Antibody variants against rabbit alpha-2-HS-glycoprotein

The target is a cystatin fetuin-A-type domain of rabbit alpha-2-HS-glycoprotein: YREHNCDDPEAEQVALLAVDHINNHLQQGYKHILNRIDKVKVWPRRPTGEVYELEIDTLETTCHALDPTPLANCSVRQVTQHAVEGDCDFHVLKQDGQFTVLSAKCD

The starting antibody Fv, numbered sequentially along each chain, is: VH: QVQLVQSGAEVKKPGASVKVSCKASGYTFTSNYMNWVRQAPGQGLEWMGWIIAKYAVTDYAQKVQGRVTMTADTSTSTAYMDLRSLRSDDTAVYYCARRDYKDGGRAIYVWGQGTTVTVSS VL: DIVMTQTPLSLSVTPGQPASISCKSSQSLLGSSGKNRLYWYLQKPGQPPQLLIYEASNRLSGVPDRFSGSGSGTDFTLKISRVEAEDVGIYYCMQMFKKPWTFGQGTKVEIK

Modelled complex:
Amino acid sequence: YREHNCDDPEAEQVALLAVDHINNHLQQGYKHILNRIDKVKVWPRRPTGEVYELEIDTLETTCHALDPTPLANCSVRQVTQHAVEGDCDFHVLKQDGQFTVLSAKCD
Amino acid sequence: QVQLVQSGAEVKKPGASVKVSCKASGYTFTSNYMNWVRQAPGQGLEWMGWIIAKYAVTDYAQKVQGRVTMTADTSTSTAYMDLRSLRSDDTAVYYCARRDYKDGGRAIYVWGQGTTVTVSS
Amino acid sequence: DIVMTQTPLSLSVTPGQPASISCKSSQSLLGSSGKNRLYWYLQKPGQPPQLLIYEASNRLSGVPDRFSGSGSGTDFTLKISRVEAEDVGIYYCMQMFKKPWTFGQGTKVEIK
Repeated sequence: YREHNCDDPEAEQVALLAVDHINNHLQQGYKHILNRIDKVKVWPRRPTGEVYELEIDTLETTCHALDPTPLANCSVRQVTQHAVEGDCDFHVLKQDGQFTVLSAKCD
Repeated sequence: QVQLVQSGAEVKKPGASVKVSCKASGYTFTSNYMNWVRQAPGQGLEWMGWIIAKYAVTDYAQKVQGRVTMTADTSTSTAYMDLRSLRSDDTAVYYCARRDYKDGGRAIYVWGQGTTVTVSS
Repeated sequence: DIVMTQTPLSLSVTPGQPASISCKSSQSLLGSSGKNRLYWYLQKPGQPPQLLIYEASNRLSGVPDRFSGSGSGTDFTLKISRVEAEDVGIYYCMQMFKKPWTFGQGTKVEIK
């Protein structure tokens, strides 16, 4: 594998797709936004394509999981006792210029 | 490389307030979590809360909720913890401590030197 | 709040002998990621705590290999294979699974 620069626009693009994947699979709680990309590794895949392994940090927003409000209009949630952060690990396939989330795990 | 330097010791009377500062040097102040942890004399460690400067988002331990305010000044890379309505059992060493990602894991890696706050009549 | 219980609270060890510290949590610290959110710190006299072990079993770079962490879920152990004079201090386990972050009571390790 190779390490990828976490500040690269492509790393941000992949991280945002991963966050969107989490939010689209939420049944309860609040939607998340990207706070920080902690690590990006890129693994080659035969015969073509690459697998991105991401570790990211997320924050809960004010928007409930089923809220139709666009994420851009959701503020970071200010909870007096328990703001929720997410430590998330993803595998994302890049194939033929397209990204597909293979796995997502958040704590 | 990352250092946390705290303000000096304070002696306060019951009912007063104290504001402890924590200046970060190095990098990436705004998106990281600055935690505050205190330790009463001869006792263990007690987490008080954290702040993310980028969003001014805080989360406080219930025991200090209503008496504590955590703030940050991004232009000076300085976090603040303001504790009000002091009581004698607030006598402690107060630490700022930065959560970060290192060696493939997230942990609180870096601690300030501590600020002794003594509350006495 | 997650209660962290350390045993023993005090330990007096002959130099070169092993030491073992237990930490039990009131609920599982195992995340869906497969990571245990359990951390071990050493606080030497007059110093802030310093991290030894992160995520139950991972030794921080620069920590001597005589320190090892093990366990999962609710039961965790820190072992020192050969205690040295520099290992004196108070050892804390801490959880970062659910806020508020909580610490064990501490285990004071002394040389006999």

All structures and binding effects here are computed estimates that await experimental confirmation.

Step 1 makes the heavy-chain substitution R106N in CDR-H3. It would seem that this leaves predicted affinity lower than in the starting design, which remains the reference, the best design so far. Arg106 forms salt bridges with target Asp38 and Asp87 and a hydrogen bond to the backbone of target Ile56. Asparagine still hydrogen-bonds to the aspartates, but it is shorter and neutral, suggesting that this acidic patch prefers a long, positively charged partner.

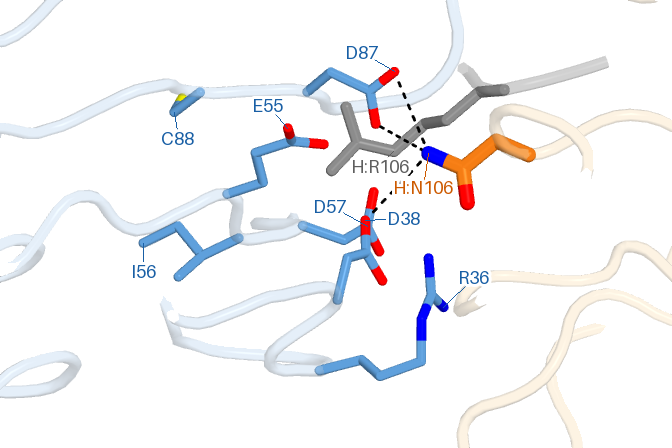
Heavy-chain R106N near target Asp38, Ile56 and Asp87, with the old side chain gray, the new one orange and target residues blue. Throughout, dashed lines are the polar contacts of just the one model drawn; the text goes by what most predictions agree on, which may be fewer bonds.

Step 2 tests light-chain K99V in CDR-L3. Note that this is predicted to weaken affinity, so lysine stays. Lys99 donates a hydrogen bond to the backbone of target Ala83, whereas valine rests against target His82. A small nonpolar contact appears to be a poor exchange for the polar one.

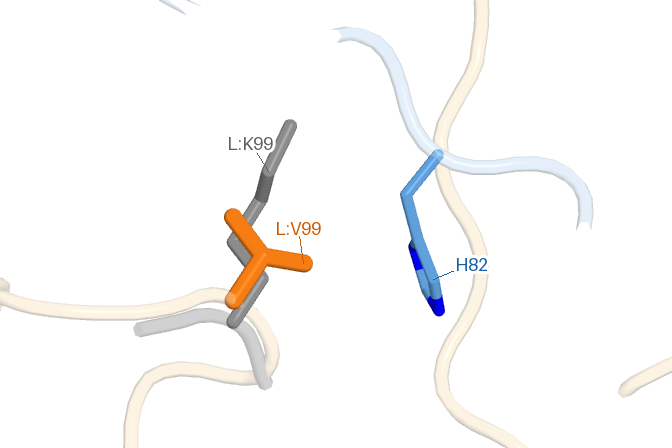
Light-chain K99V beside target His82, with the old binder superimposed on the new pose.

Step 3 introduces heavy-chain I52Q in CDR-H2. All told, the variant is expected to bind about as well as the reference, and it is not adopted. Both side chains lie against target Leu59, and glutamine adds a hydrogen bond to target Asn35. That bond may only repay the cost of stripping water from the amide.

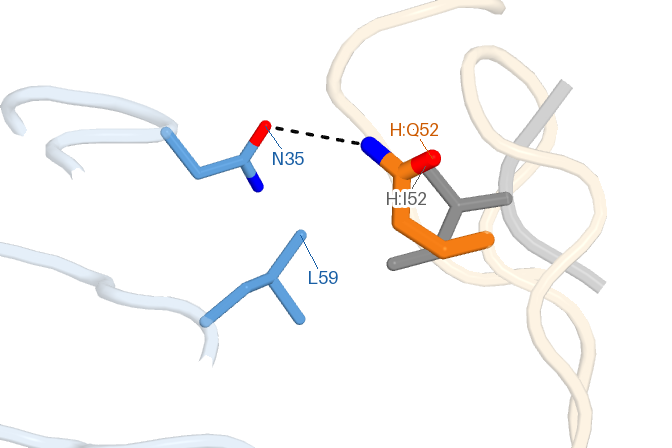
Heavy-chain I52Q with target Asn35 and Leu59.

Step 4 makes heavy-chain R106K. Predicted affinity is retained, and the reference is unchanged. Lysine keeps the salt bridge to target Asp87 but gives up arginine's contacts with target Asp38 and Ile56. Set beside the asparagine result, this suggests that positive charge matters more in this background than the exact bonding pattern.

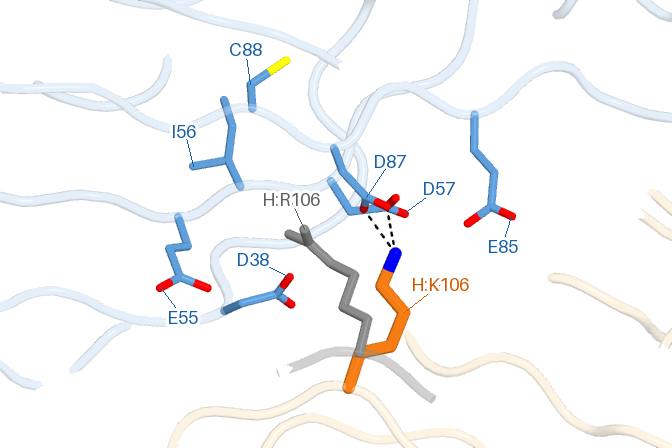
Heavy-chain R106K near target Asp38, Ile56 and Asp87.

Step 5 combines heavy-chain N32Q in CDR-H1 with heavy-chain Y55H in CDR-H2. The pair seems to leave computed affinity lower and is set aside. Asn32 hydrogen-bonds to target Arg36, while the longer glutamine merely leans on it. His55 keeps tyrosine's contacts with target Leu59 and Val76, loses target Ile33 and bonds through its backbone to target Gln78. This step alone cannot assign the loss to either substitution.

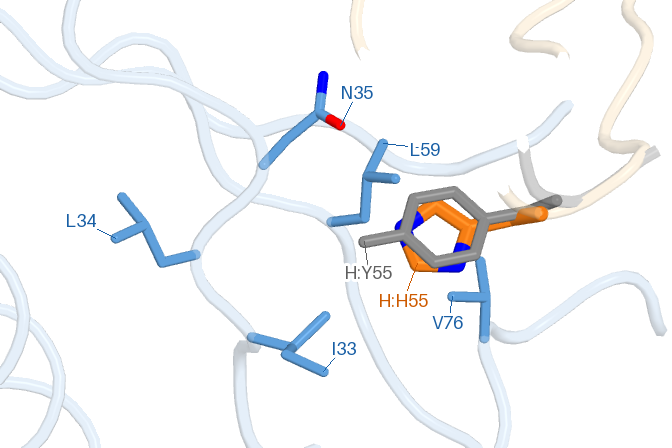
Heavy-chain Y55H with target Ile33, Leu59 and Val76.

Step 6 tries heavy-chain Y55L. Note that predicted affinity falls sharply, so the reference stands. Tyr55 covers a hydrophobic patch formed by target Ile33, Leu59 and Val76. The leucine variant cannot be placed reliably on the target, so its contacts offer no explanation. One possibility is that the site needs a flat ring, which a branched aliphatic side chain cannot imitate.

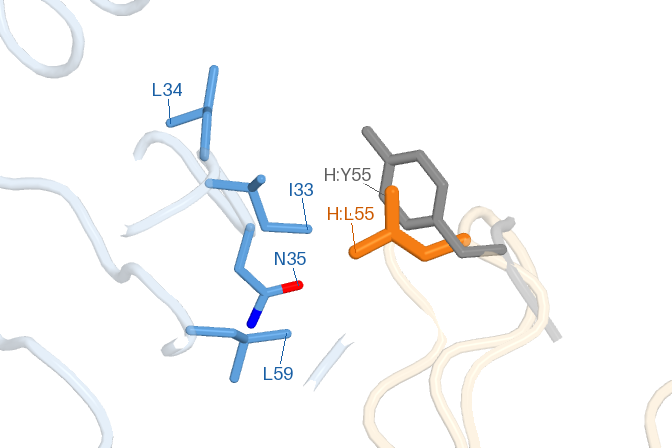
Heavy-chain Y55L near target Ile33 and Leu59, with the old binder superimposed on the new pose.

Step 7 pairs heavy-chain Y55H with light-chain S32N in CDR-L1. All told, the variant is predicted to bind more strongly, and it becomes the reference. His55 again holds target Leu59 and Val76 while releasing Ile33. Light-chain Asn32, like serine, bonds to the backbone of target Cys106 and through its own backbone to target Asp107, but lacks serine's side-chain bond to that aspartate. These contacts do not explain the gain, and neither substitution can be credited alone.

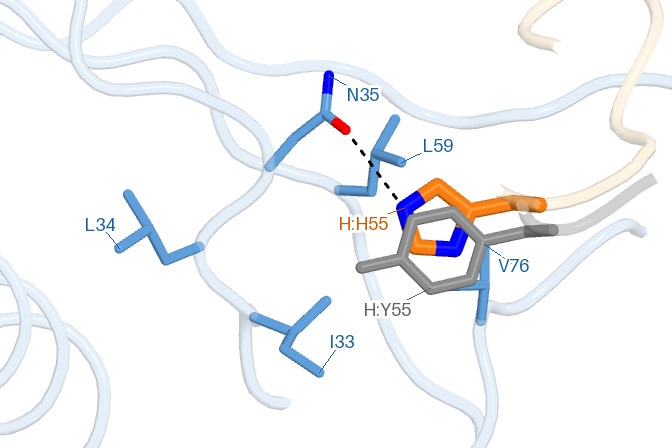
Heavy-chain Y55H among target Ile33, Asn35, Leu59 and Val76.

Step 8 makes light-chain S33T, also in CDR-L1. Modelled affinity improves over the reference, and the substitution is carried forward. Threonine preserves serine's backbone and side-chain hydrogen bonds to target Asp107 and now fits against target Asp89, Lys105, Cys106 and Asp107. Its extra methyl group probably fills space beside these strands without sacrificing the hydroxyl.

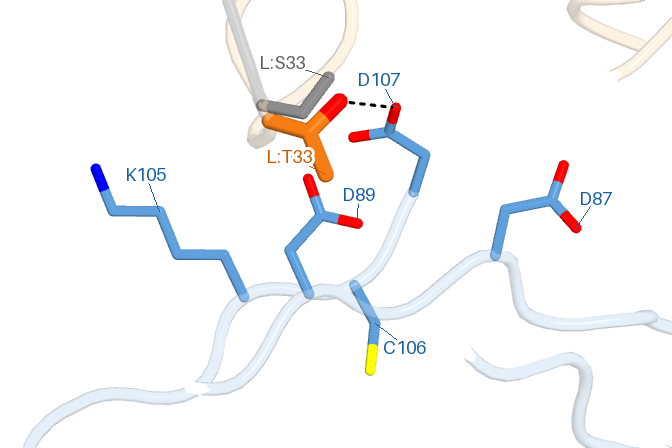
Light-chain S33T with target Asp89, Lys105, Cys106 and Asp107.

Step 9 combines heavy-chain K54S in CDR-H2 with heavy-chain D100Q in CDR-H3. It would seem that they leave predicted affinity lower, and neither is kept. In the reference, Lys54 bonds to the backbone of target Asn35, and Asp100 forms a salt bridge with target Arg36. Serine scarcely reaches Asn35, and glutamine finds no lasting partner. Either loss could account for the decline.

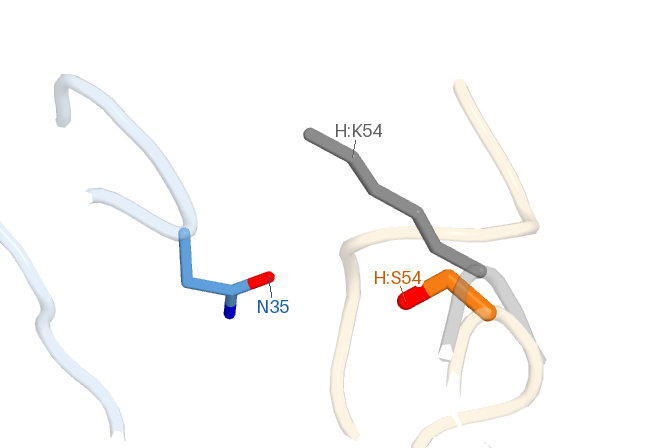
Heavy-chain K54S beside target Asn35.

Step 10 tests light-chain W101Y in CDR-L3. Note that computed affinity stays about as it is, and tryptophan remains. Trp101 only grazes target Glu85 in the reference, whereas the tyrosine hydroxyl hydrogen-bonds to it. A carboxylate already well served by water may gain little from a new neutral partner.

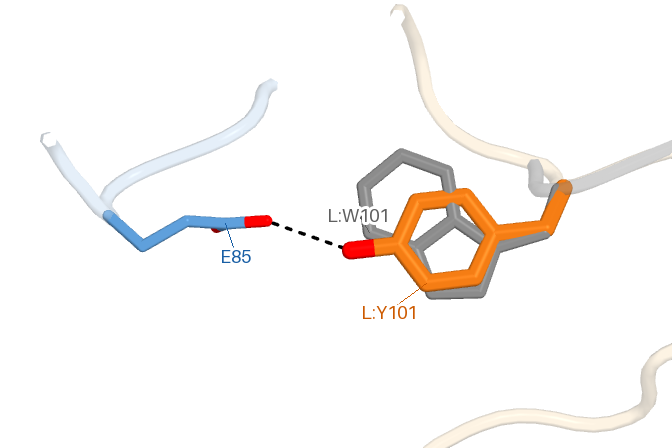
Light-chain W101Y beside target Glu85.

Step 11 repeats heavy-chain R106K on the updated reference. All told, the variant is expected to bind no differently, and arginine stays. Here Arg106 pairs with target Asp38, Glu55 and Asp87 and bonds to the Ile56 backbone. Lysine pairs with target Asp38, Asp57 and Asp87, so the acidic cluster apparently offers enough alternatives to accommodate either cation.

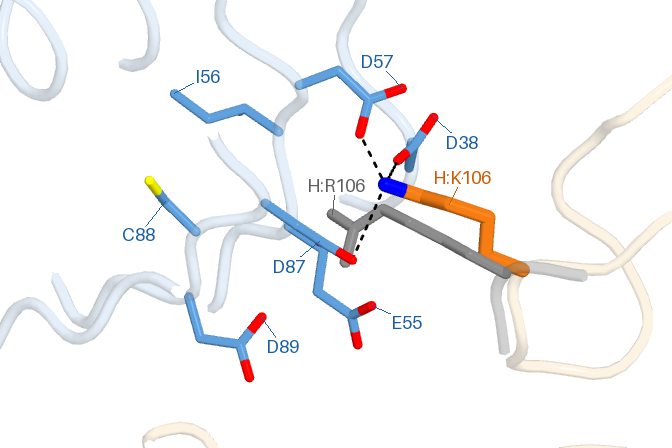
Heavy-chain R106K among target Asp38, Glu55, Asp57 and Asp87.

Step 12 makes heavy-chain Y33F in CDR-H1. Predicted affinity is slightly improved, and this variant becomes the reference. Without its hydroxyl, the ring loses its hydrogen bond and packing with target Asp57 but stays against target Glu85. Elsewhere, heavy-chain framework residues Tyr60 and Gln65 gain contacts with target Gln81 and Thr80, respectively, and heavy-chain Arg106 reaches target Asp89. The small benefit may therefore come from a resettling of the wider interface.

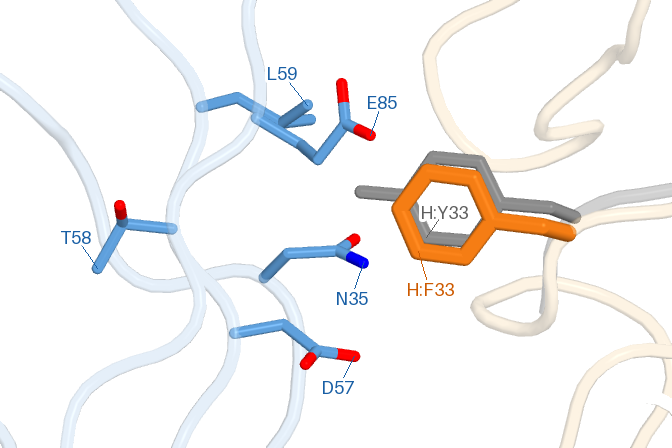
Heavy-chain Y33F with target Asp57, Leu59 and Glu85.

Step 13 applies heavy-chain R106K to the Phe33 design. It would seem that predicted affinity is now lower, so arginine is kept. Arg106 here engages target Asp38, Glu55, Asp57, Asp87 and Asp89, along with the Ile56 backbone. Lysine loses Glu55, Asp89 and Ile56. Its compact ammonium group probably cannot span a network this broad as guanidinium does, which would explain why a substitution tolerated in earlier backgrounds carries a cost in this one.

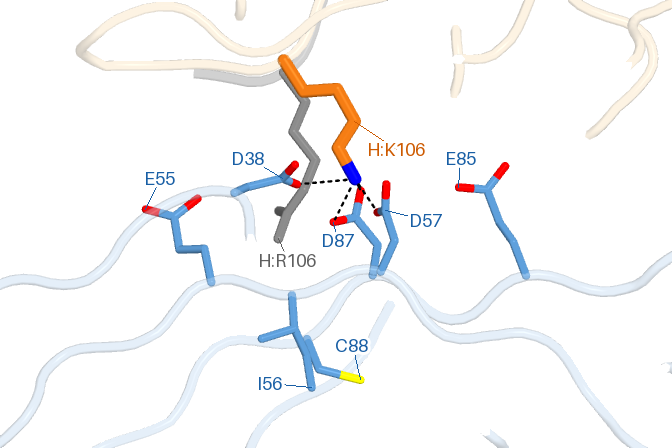
Heavy-chain R106K with target Asp38, Glu55, Ile56, Asp57 and Asp87.

Step 14 introduces heavy-chain V57Y in CDR-H2. Note that modelled affinity is essentially unchanged, and valine stays. Val57 touches target Val76, while tyrosine also reaches target Leu59, Val79 and Glu85, hydrogen-bonding to the glutamate. However, heavy-chain Thr58 loses its backbone bond to target Gln78, and heavy-chain Asp59 parts from target His82. The gains and losses plausibly cancel.

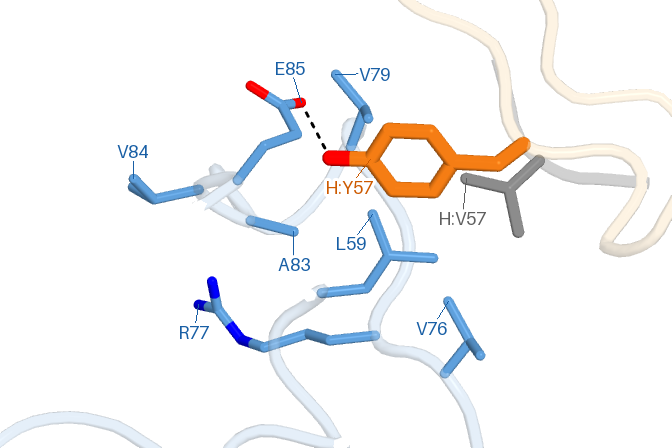
Heavy-chain V57Y among target Leu59, Val76, Val79 and Glu85.

Step 15 combines heavy-chain V57A with light-chain W101Y. All told, the variant is predicted to bind much like the reference, which stands. Alanine gives up valine's packing and only brushes target Val76, Gln78 and Ala83, while light-chain Tyr101 again bonds to target Glu85. Since W101Y was neutral alone, heavy-chain position 57 seems fairly indifferent to size, although compensation cannot be excluded.

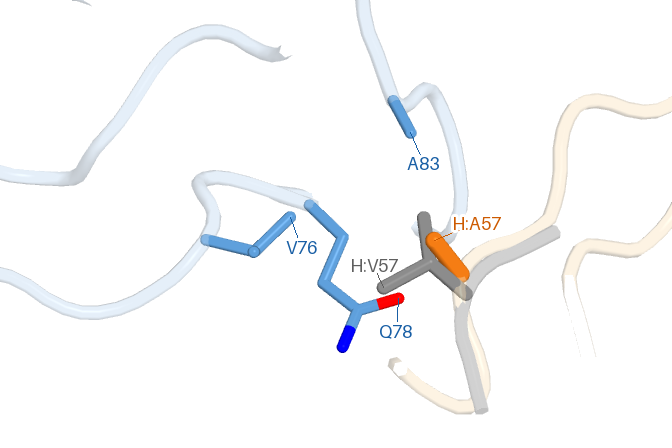
Heavy-chain V57A with target Val76, Gln78 and Ala83.

Step 16 makes heavy-chain F33R. Computed affinity is retained from the reference, and phenylalanine stays. Arginine lies against target Glu85 as the ring does and adds salt bridges to target Asp57 and Glu85. Meanwhile, heavy-chain Asn32 and His55 lose their hydrogen bonds to target Arg36 and Asn35, respectively. Those losses, with the cost of desolvating a charge, may offset the new pairing.

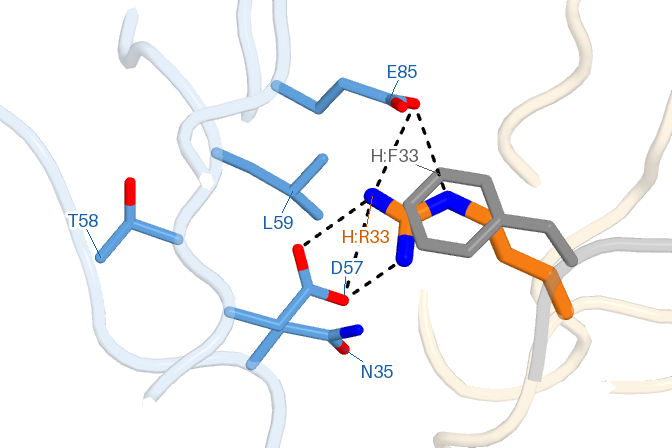
Heavy-chain F33R with target Asn35, Asp57 and Glu85.

The best design overall is the one from step 12, carrying heavy-chain Y33F and Y55H with light-chain S32N and S33T. It is predicted to bind far more strongly than the start, and its sequence is: VH: QVQLVQSGAEVKKPGASVKVSCKASGYTFTSNFMNWVRQAPGQGLEWMGWIIAKHAVTDYAQKVQGRVTMTADTSTSTAYMDLRSLRSDDTAVYYCARRDYKDGGRAIYVWGQGTTVTVSS VL: DIVMTQTPLSLSVTPGQPASISCKSSQSLLGNTGKNRLYWYLQKPGQPPQLLIYEASNRLSGVPDRFSGSGSGTDFTLKISRVEAEDVGIYYCMQMFKKPWTFGQGTKVEIK

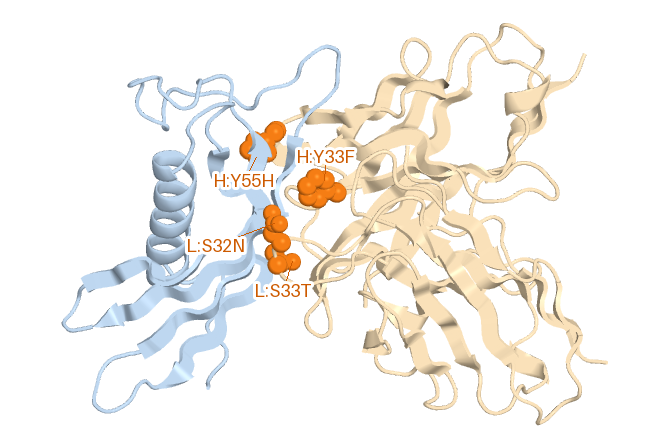
The final complex, with the target pale blue, the binder pale orange and the side chains that differ from the start as orange spheres.

The predictions favor a binder that meets this target's acidic strands with positive charge. Heavy-chain Arg106 is central, facing target Asp38, Glu55, Asp57, Asp87 and Asp89. Heavy-chain Arg99 and light-chain Lys35 and Arg37 add salt bridges, though they were not varied. Light-chain position 99 prefers lysine, which reaches target Ala83 and Glu85. Light-chain position 33 prefers threonine, which combines hydrogen bonding with close packing around target Asp107, beside a polar residue at position 32.

On the heavy chain, the predictions also favor a ring at position 55 over target Leu59 and Val76, with histidine succeeding alongside light-chain Asn32. Heavy-chain position 33 does slightly better with phenylalanine than tyrosine and accepts arginine about equally well. Heavy-chain positions 52 and 57 and light-chain position 101 tolerate the substitutions tried, but their added contacts bring no predicted gain. The changes to avoid are leucine at heavy-chain 55, valine at light-chain 99, and asparagine at heavy-chain 106, where even lysine falls short once Phe33 is present. The heavy-chain pairs N32Q with Y55H and K54S with D100Q are also disfavored, and both remove polar bonds around target Asn35 and Arg36.